# Antibody replacements against ribosomal protein uL18

The target is large ribosomal subunit protein uL18: MITKIDKNKVRKKRHARVRSKISGTESRPRLNVFRSNKNIYAQIIDDVNGVTLASASNLDKDFGSAESKVDAASKVGELVAKRASEKGITSVTFDRGGYLYHGRVKALAEAARENGLEF

The starting antibody Fv, numbered sequentially along each chain: VH: QVQLVQSGAEVKKPGSSVKVSCKASGYTSSKSAISWVRQAPGQGLEYLGIIILRFGIANYNEKFKGRVTITADKSTSTAYMELSSLRSEDTAVYYCARLIVIPGVEHGDREVWGQGTMVTVSS VL: DVVMTQSPLSLPVTLGQPASISCRSSQSLLDSGGNNQLYWFQQRPGQSPRRLIYEASNRLSGVPDRFSGSGSGTDFTLKISRVEAEDVGVYYCMQGWTSIRTFGQGTKLEIK

In silico complex, binder last:
Amino acid sequence: MITKIDKNKVRKKRHARVRSKISGTESRPRLNVFRSNKNIYAQIIDDVNGVTLASASNLDKDFGSAESKVDAASKVGELVAKRASEKGITSVTFDRGGYLYHGRVKALAEAARENGLEF
Amino acid sequence: QVQLVQSGAEVKKPGSSVKVSCKASGYTSSKSAISWVRQAPGQGLEYLGIIILRFGIANYNEKFKGRVTITADKSTSTAYMELSSLRSEDTAVYYCARLIVIPGVEHGDREVWGQGTMVTVSS
Amino acid sequence: DVVMTQSPLSLPVTLGQPASISCRSSQSLLDSGGNNQLYWFQQRPGQSPRRLIYEASNRLSGVPDRFSGSGSGTDFTLKISRVEAEDVGVYYCMQGWTSIRTFGQGTKLEIK
Repeated sequence: MITKIDKNKVRKKRHARVRSKISGTESRPRLNVFRSNKNIYAQIIDDVNGVTLASASNLDKDFGSAESKVDAASKVGELVAKRASEKGITSVTFDRGGYLYHGRVKALAEAARENGLEF
Repeated sequence: QVQLVQSGAEVKKPGSSVKVSCKASGYTSSKSAISWVRQAPGQGLEYLGIIILRFGIANYNEKFKGRVTITADKSTSTAYMELSSLRSEDTAVYYCARLIVIPGVEHGDREVWGQGTMVTVSS
Repeated sequence: DVVMTQSPLSLPVTLGQPASISCRSSQSLLDSGGNNQLYWFQQRPGQSPRRLIYEASNRLSGVPDRFSGSGSGTDFTLKISRVEAEDVGVYYCMQGWTSIRTFGQGTKLEIK
């Protein structure tokens, strides 16, 4: 008989790995992603000095429009990459906030990479 | 497949300037970032800077600030590197390179290099 | 600046024998996400460089499995399990920690 996979055990392992805190420095800041049901946010953070070096969201005053939540995530990724580059930042450590790498998080990350962020 | 095609070799006098072009062909490159790297004869690789073609935003190695200018023409998918106040130690092959983001892969981007442009600075 | 130091600088190898190239960084390249910001490049004679290994140990597509990378933090190694004639060239490590990259001095691999 094939043993059934314990999905609860797999989920608990994933949560334990997420407990590790990603941290950014001045020379290599953290690209943090947070999403809600309707919105998505990206920040470039120097955790040592406690400052946000750049940020973007679909709620920014100058954010245009988007055709979908995934499209909005892509545009947020593009915008945060632009704002980081304006401050000479191209190398970051990606913090996907405990989210899986798909959907809106993936769209944001791919757009950020296409627009000059390396992680 | 993406190719990066650079302008031809140049011979320059000390104190002059050189402008090397790097054109992406065979694929759309409007969101491309282009890096510039040089290699003096018999020596290693040295990073000059990077430009994001879509935004025209360039960042430079501080060693070269004030002498290097990296620009872009999005309509022709071409990046340019101009080095001024040339010295004999600027004699090198100048390369452009582009990172190709692979969809669906969190890591493991592919990189494409131009063929190199020899710049010789001699009196 | 992050200084990258390679050894040896010249590496004569008999065909079919292994080769090992060391790279040391002046600072740790292990980011807080557990990824080493260390890359290996190959430059064959008369050619442009190409990236072989990303994040210390991962081969790029099309790179033969005889190439392997290892190490963490400040000390890294590129190994070629069985050197072939096409492997002749110069090998560079590069740090990806800072926005402006720096390379090691290069290791020239030759067939003796």

Every structure and binding verdict here is a prediction from a computed interface, not a measurement.

## Round 1: lysine in place of heavy-chain Phe55

Phe55, in CDR-H2, rests against the target's helical residues Glu78, Lys82 and Asn115. How would lysine change engagement?

Prediction: It greatly weakens engagement.

The variant has no reliable docking position. Lysine probably gives up the ring's packing while bringing positive charge near target Lys82.

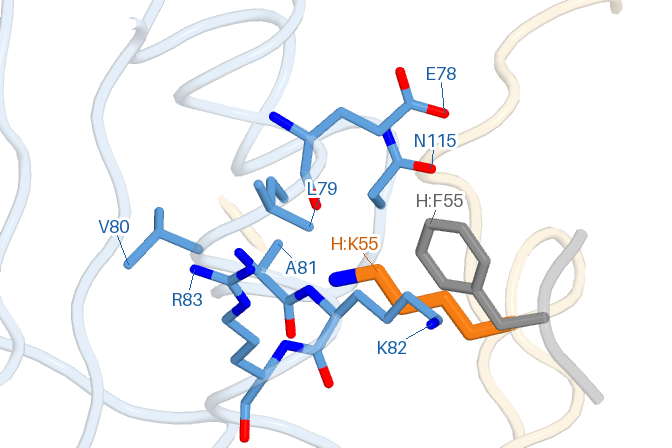
Lysine (orange) in place of heavy-chain Phe55 (gray), overlaid on the earlier pose, with target Glu78, Lys82 and Asn115 (blue). In every panel, a dashed line is a polar contact in that particular model; the text counts only contacts that most of the models share.

## Round 2: arginine in place of heavy-chain Phe55

Arginine replaces the same ring beside target Glu78, Lys82 and Asn115. Is this variant worth synthesizing for tighter binding?

Prediction: No, it probably binds far worse.

Docking is again uncertain. Both results suggest that this patch prefers an uncharged packing surface to a positive side chain, despite target Glu78.

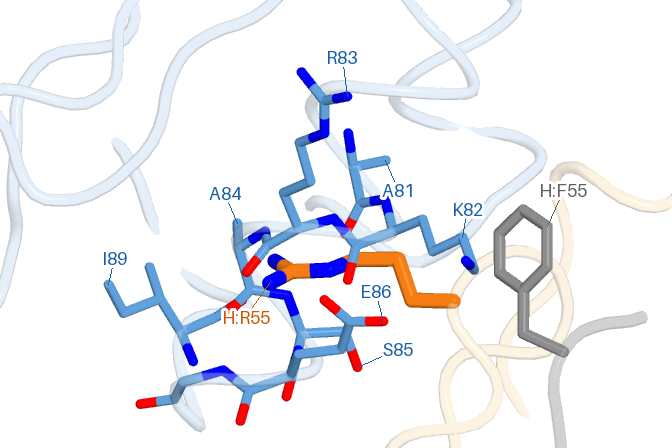
Arginine in place of heavy-chain Phe55, overlaid on the earlier pose near target Lys82, Ser85 and Glu86.

## Round 3: tyrosine in place of light-chain Ser32, leucine in place of light-chain Ser99

Ser32, in CDR-L1, touches target Ile22 and hydrogen-bonds to the Ser23 backbone. Ser99, in CDR-L3, hydrogen-bonds to the target's Thr90 side chain and the backbone of Thr90 and Ser91. Would this pair make a stronger or weaker candidate?

Prediction: Much weaker, it seems.

No dependable arrangement emerges. Larger residues may disrupt the serines' close backbone contacts, but this round cannot apportion blame.

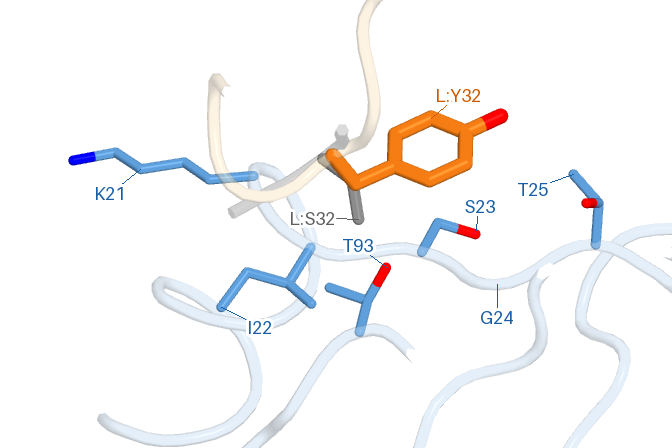
Tyrosine in place of light-chain Ser32, near target Ile22 and Ser23.

## Round 4: leucine in place of light-chain Ser99

Only the serine bonded to target Thr90 and Ser91 changes. Does leucine leave binding better or worse than in the incumbent, still the starting design?

Prediction: Far worse.

This replacement alone unsettles the modelled complex, probably because leucine has no hydroxyl to bond with the target loop.

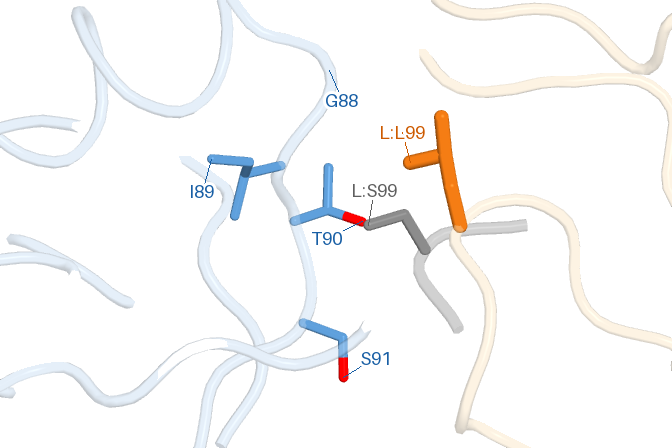
Leucine in place of light-chain Ser99, beside target Thr90 and Ser91.

## Round 5: threonine in place of light-chain Trp97, aspartate in place of light-chain Ser99

Trp97, in CDR-L3, hydrogen-bonds to target Ser27 and lies against Arg28, while Ser99 holds target Thr90 and Ser91. How would these replacements change engagement?

Prediction: They weaken it sharply.

The antibody cannot be placed reliably. Threonine offers less packing surface, and aspartate cannot donate hydrogen bonds as serine does. Either could be responsible.

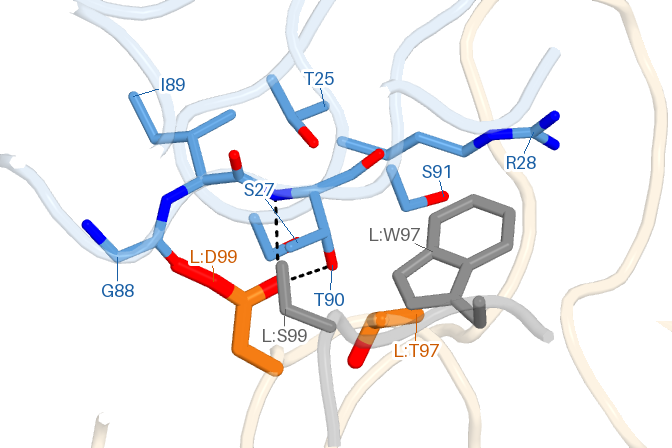
Threonine and aspartate in place of light-chain Trp97 and Ser99, with target Ser27, Arg28, Thr90 and Ser91.

## Round 6: lysine in place of heavy-chain Ser32

This CDR-H1 serine only grazes target Glu114. Is the lysine variant worth making for tighter binding?

Prediction: Probably not; binding looks unchanged.

Lysine also just brushes that glutamate. Nearby opposite charges do not guarantee a salt bridge, and the incumbent stays.

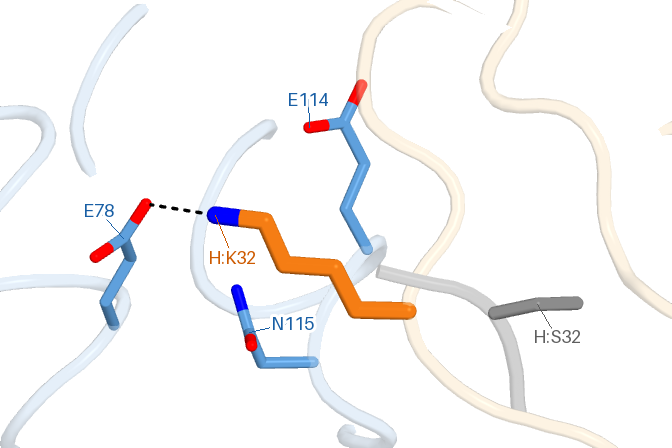
Lysine in place of heavy-chain Ser32, near target Glu114 and Asn115.

## Round 7: arginine in place of heavy-chain Ser32, valine in place of heavy-chain Ile57

Ser32 skims target Glu114, while Ile57, in CDR-H2, leans on the target helix at Lys82, Ser85 and Glu86. Would this variant be stronger or weaker?

Prediction: Neither; it seems equivalent.

Arginine remains peripheral, and valine keeps target Ser85 and Glu86 but loses Lys82. The shorter hydrophobe appears adequate in this pairing, though neither replacement is kept.

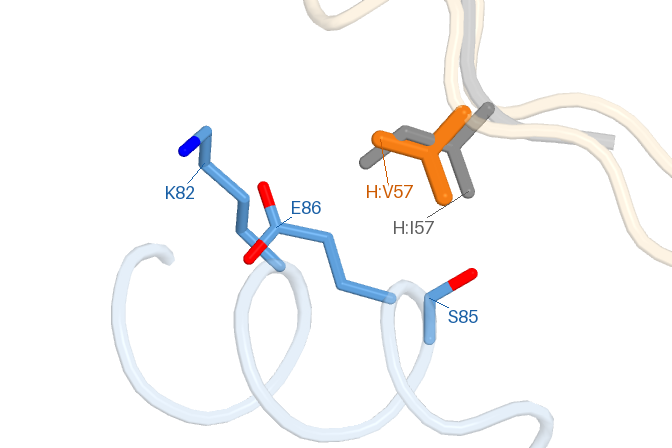
Valine in place of heavy-chain Ile57, with target Lys82, Ser85 and Glu86.

## Round 8: tyrosine in place of light-chain Trp97

Trp97 hydrogen-bonds to target Ser27 and meets Arg28 through packing and a backbone hydrogen bond. Does tyrosine leave binding better or worse?

Prediction: Better, so this becomes the incumbent.

Tyrosine keeps the hold on target Arg28 but loses Ser27. Light-chain Asp31 gains packing with target Arg28, as does heavy-chain Val101 with target Glu110, while heavy-chain Phe55 loses contact with target Glu78. The smaller ring may let the interface settle more comfortably.

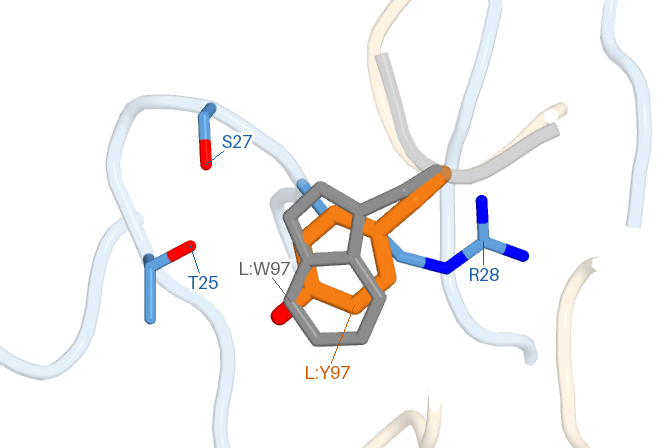
Tyrosine in place of light-chain Trp97, beside target Ser27 and Arg28.

## Round 9: glycine in place of heavy-chain Ser32

Ser32 makes only glancing contact with target Glu114. How would removing its side chain change engagement?

Prediction: It leaves engagement about the same.

Glycine forms a backbone-to-backbone hydrogen bond with that glutamate, perhaps offset by added flexibility. The incumbent stands.

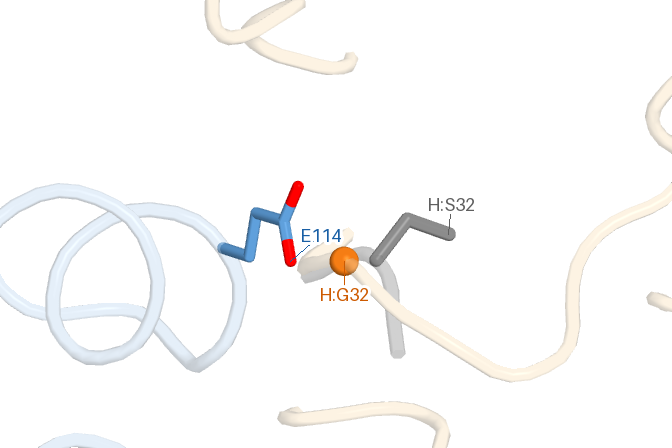
Glycine in place of heavy-chain Ser32, with target Glu114.

## Round 10: arginine in place of light-chain Asn35, aspartate in place of light-chain Leu60

Neither Asn35, in CDR-L1, nor Leu60, in CDR-L2, touches the target consistently. Is this variant worth synthesizing for tighter binding?

Prediction: Yes, likely worth it.

Both replacements join the incumbent. Arg35 only brushes target Phe119 and Asp60 makes no lasting contact, so the contacts do not explain the gain, and neither can be credited alone.

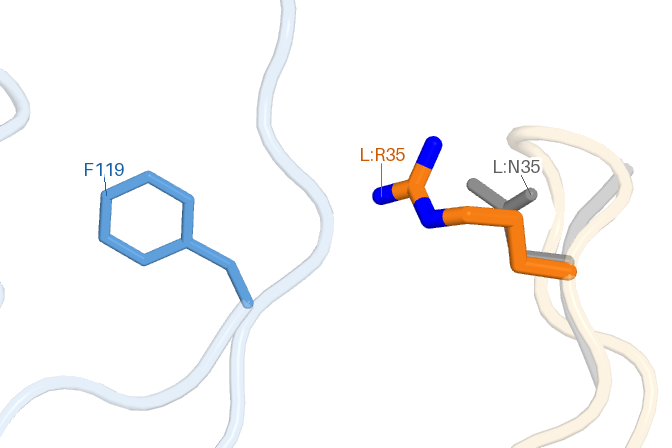
Arginine in place of light-chain Asn35, near target Phe119.

## Round 11: tyrosine in place of heavy-chain Gly104

The backbone of Gly104, in CDR-H3, hydrogen-bonds to target Glu110. Would tyrosine make a stronger or weaker candidate?

Prediction: Far weaker, it seems.

Tyrosine finds no stable partner. Heavy-chain Ile52, Leu99 and Val101 lose packing with target Asn115, Glu118 and Glu110, respectively. Heavy-chain Lys31 gains a salt bridge to target Glu114, and heavy-chain Ile100 reaches target Glu118, without making up the loss. The loop's shape probably depends on glycine's small size or flexibility.

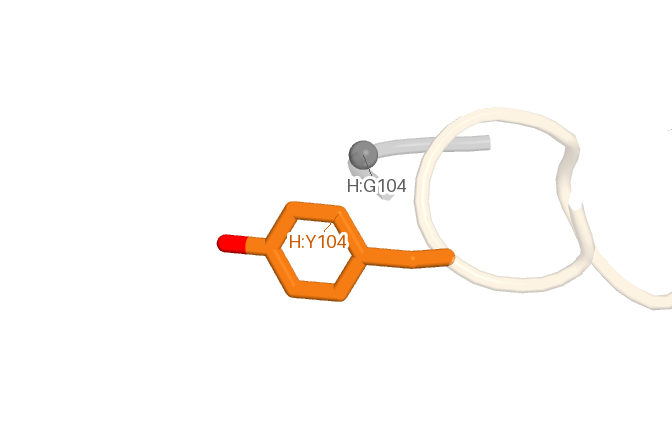
Tyrosine in place of heavy-chain Gly104, with the old binder overlaid on the new pose and no target residue close enough to draw.

## Round 12: tryptophan in place of light-chain Tyr97, glutamine in place of light-chain Thr98

Tyr97 holds target Arg28, and the Thr98 backbone hydrogen-bonds to target Ser91. Is the variant better or worse than the incumbent?

Prediction: Worse.

Glutamine keeps the backbone bond and tryptophan regains target Ser27, but the packing gained in round 8 disappears. Undoing that replacement plausibly explains the decline, though glutamine may contribute.

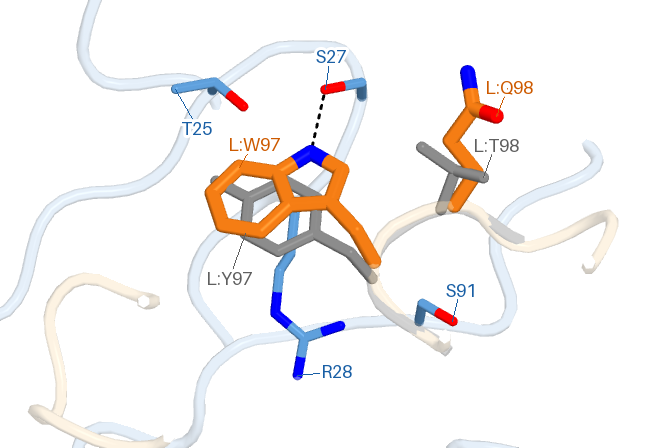
Tryptophan and glutamine in place of light-chain Tyr97 and Thr98, with target Ser27, Arg28 and Ser91.

## Round 13: glutamate in place of both heavy-chain Ser32 and light-chain Ser99

The first serine grazes target Glu114, and the second bonds to target Thr90 and Ser91. How would the glutamates change engagement?

Prediction: They weaken it severely.

No trustworthy docking results. Position 99 is the likelier cause, since it loses its hydroxyl and heavy-chain position 32 tolerates other replacements, but neither glutamate is tested alone.

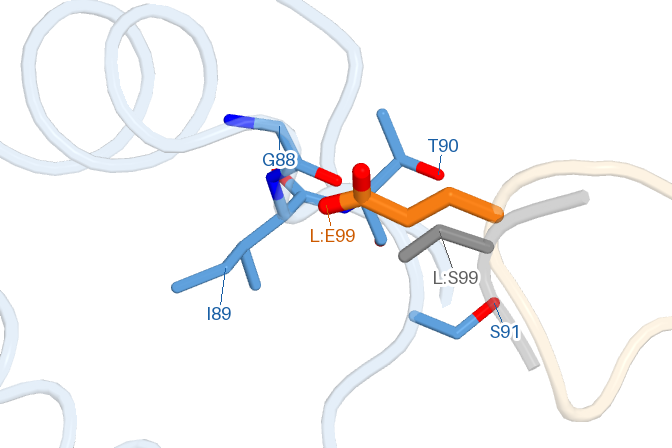
Glutamate in place of light-chain Ser99, overlaid on the earlier pose beside target Thr90 and Ser91.

## Round 14: lysine in place of heavy-chain Ala33

Ala33, in CDR-H1, lightly contacts target Glu114 and Gly116. Is lysine worth making for tighter binding?

Prediction: No, it probably binds worse.

Lysine presses against target Gly116 and forms a salt bridge with Glu118, but heavy-chain Val101 loses target Glu110. Accommodating a long, charged side chain may cost more than the bridge repays.

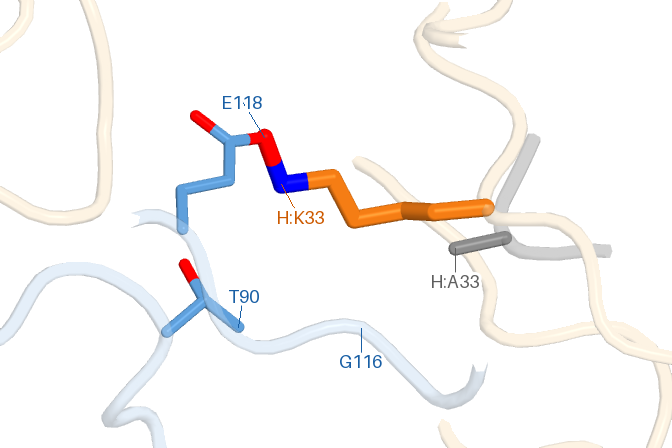
Lysine in place of heavy-chain Ala33, with target Gly116 and Glu118.

## Round 15: histidine in place of both heavy-chain Asn59 and light-chain Thr98

Asn59, in CDR-H2, bonds to the target's Ser85 backbone and touches Gly88. The Thr98 backbone bonds to target Ser91. Would the histidines make a stronger or weaker candidate?

Prediction: Weaker, it seems.

His59 adds contact with target Ser85, but His98 loses the backbone bond and heavy-chain Ile57 loses target Lys82. The losses may outweigh the gain, though the replacements' effects cannot be separated.

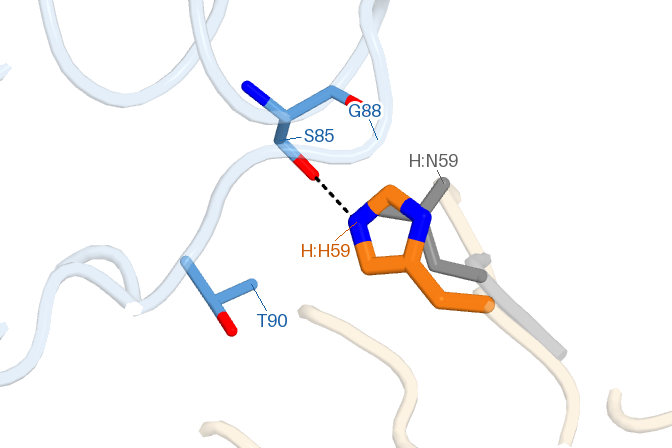
Histidine in place of heavy-chain Asn59, near target Ser85 and Gly88.

## Round 16: asparagine in place of light-chain Gly96, leucine in place of light-chain Ser99

In CDR-L3, the Gly96 backbone bonds to target Arg28 and Ser91, while Ser99 holds target Thr90 and Ser91. Does the pair leave binding better or worse than the incumbent's?

Prediction: Far worse.

Asn96 keeps target Arg28 and trades Ser91 for Glu118. Leu99 touches target Gly88 and Thr90 without hydrogen bonds, and light-chain Thr98 loses its bond to target Ser91. As in round 4, lost bonding to this loop is a likely cause, though asparagine may share the blame.

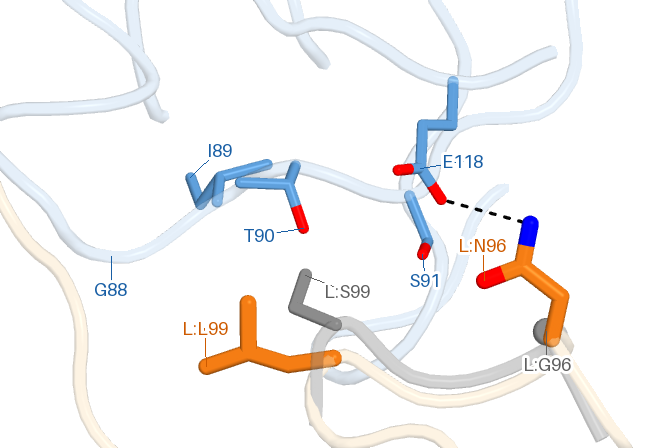
Asparagine and leucine in place of light-chain Gly96 and Ser99, with target Gly88, Thr90, Ser91 and Glu118.

## The final design and what uL18 wants

The best design carries tyrosine in place of Trp97, arginine in place of Asn35 and aspartate in place of Leu60, all in the light chain. It has a confidently modelled interface and is predicted to bind far better than the start.

Its sequence: VH: QVQLVQSGAEVKKPGSSVKVSCKASGYTSSKSAISWVRQAPGQGLEYLGIIILRFGIANYNEKFKGRVTITADKSTSTAYMELSSLRSEDTAVYYCARLIVIPGVEHGDREVWGQGTMVTVSS VL: DVVMTQSPLSLPVTLGQPASISCRSSQSLLDSGGRNQLYWFQQRPGQSPRRLIYEASNRDSGVPDRFSGSGSGTDFTLKISRVEAEDVGVYYCMQGYTSIRTFGQGTKLEIK

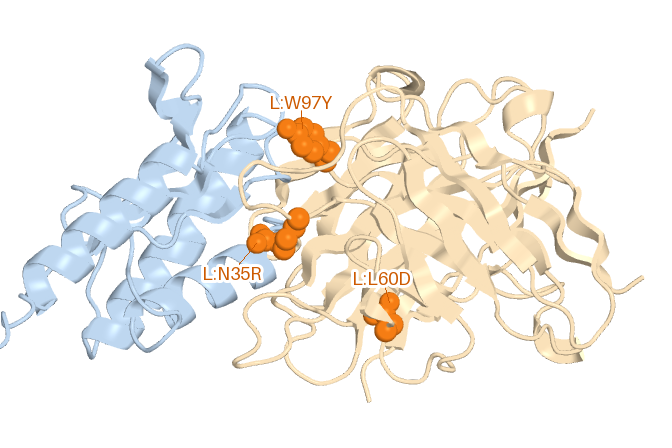
The final complex, with the target pale blue, the binder pale orange and the replaced side chains as orange spheres.

On the light chain, the predictions favor a small hydrogen-bonding serine at position 99, with the Gly96 and Thr98 backbones helping to hold the target's Thr90–Ser91 loop. Around target Arg28, they favor tyrosine over tryptophan at light-chain position 97, alongside the salt bridge from light-chain Asp31. Light-chain Arg35 and Asp60 are favored together, for unclear reasons.

On the heavy chain, they favor aromatic Phe55 against the target helices, a branched hydrophobe at 57, small Ala33 and flexible Gly104, while position 32 is permissive. Heavy-chain Val101 reaching target Glu110 tends to accompany better predictions. Modelled salt bridges also link heavy-chain Arg54 and Glu106 and light-chain Arg101 to target Glu78, Arg96 and Glu118, respectively, though these positions are never varied.

The predictions discourage positive charge at heavy-chain 55, bulk at heavy-chain 104 and loss of the light-chain Ser99 hydroxyl. They also warn against judging a new hydrogen bond or salt bridge without checking what is lost around it.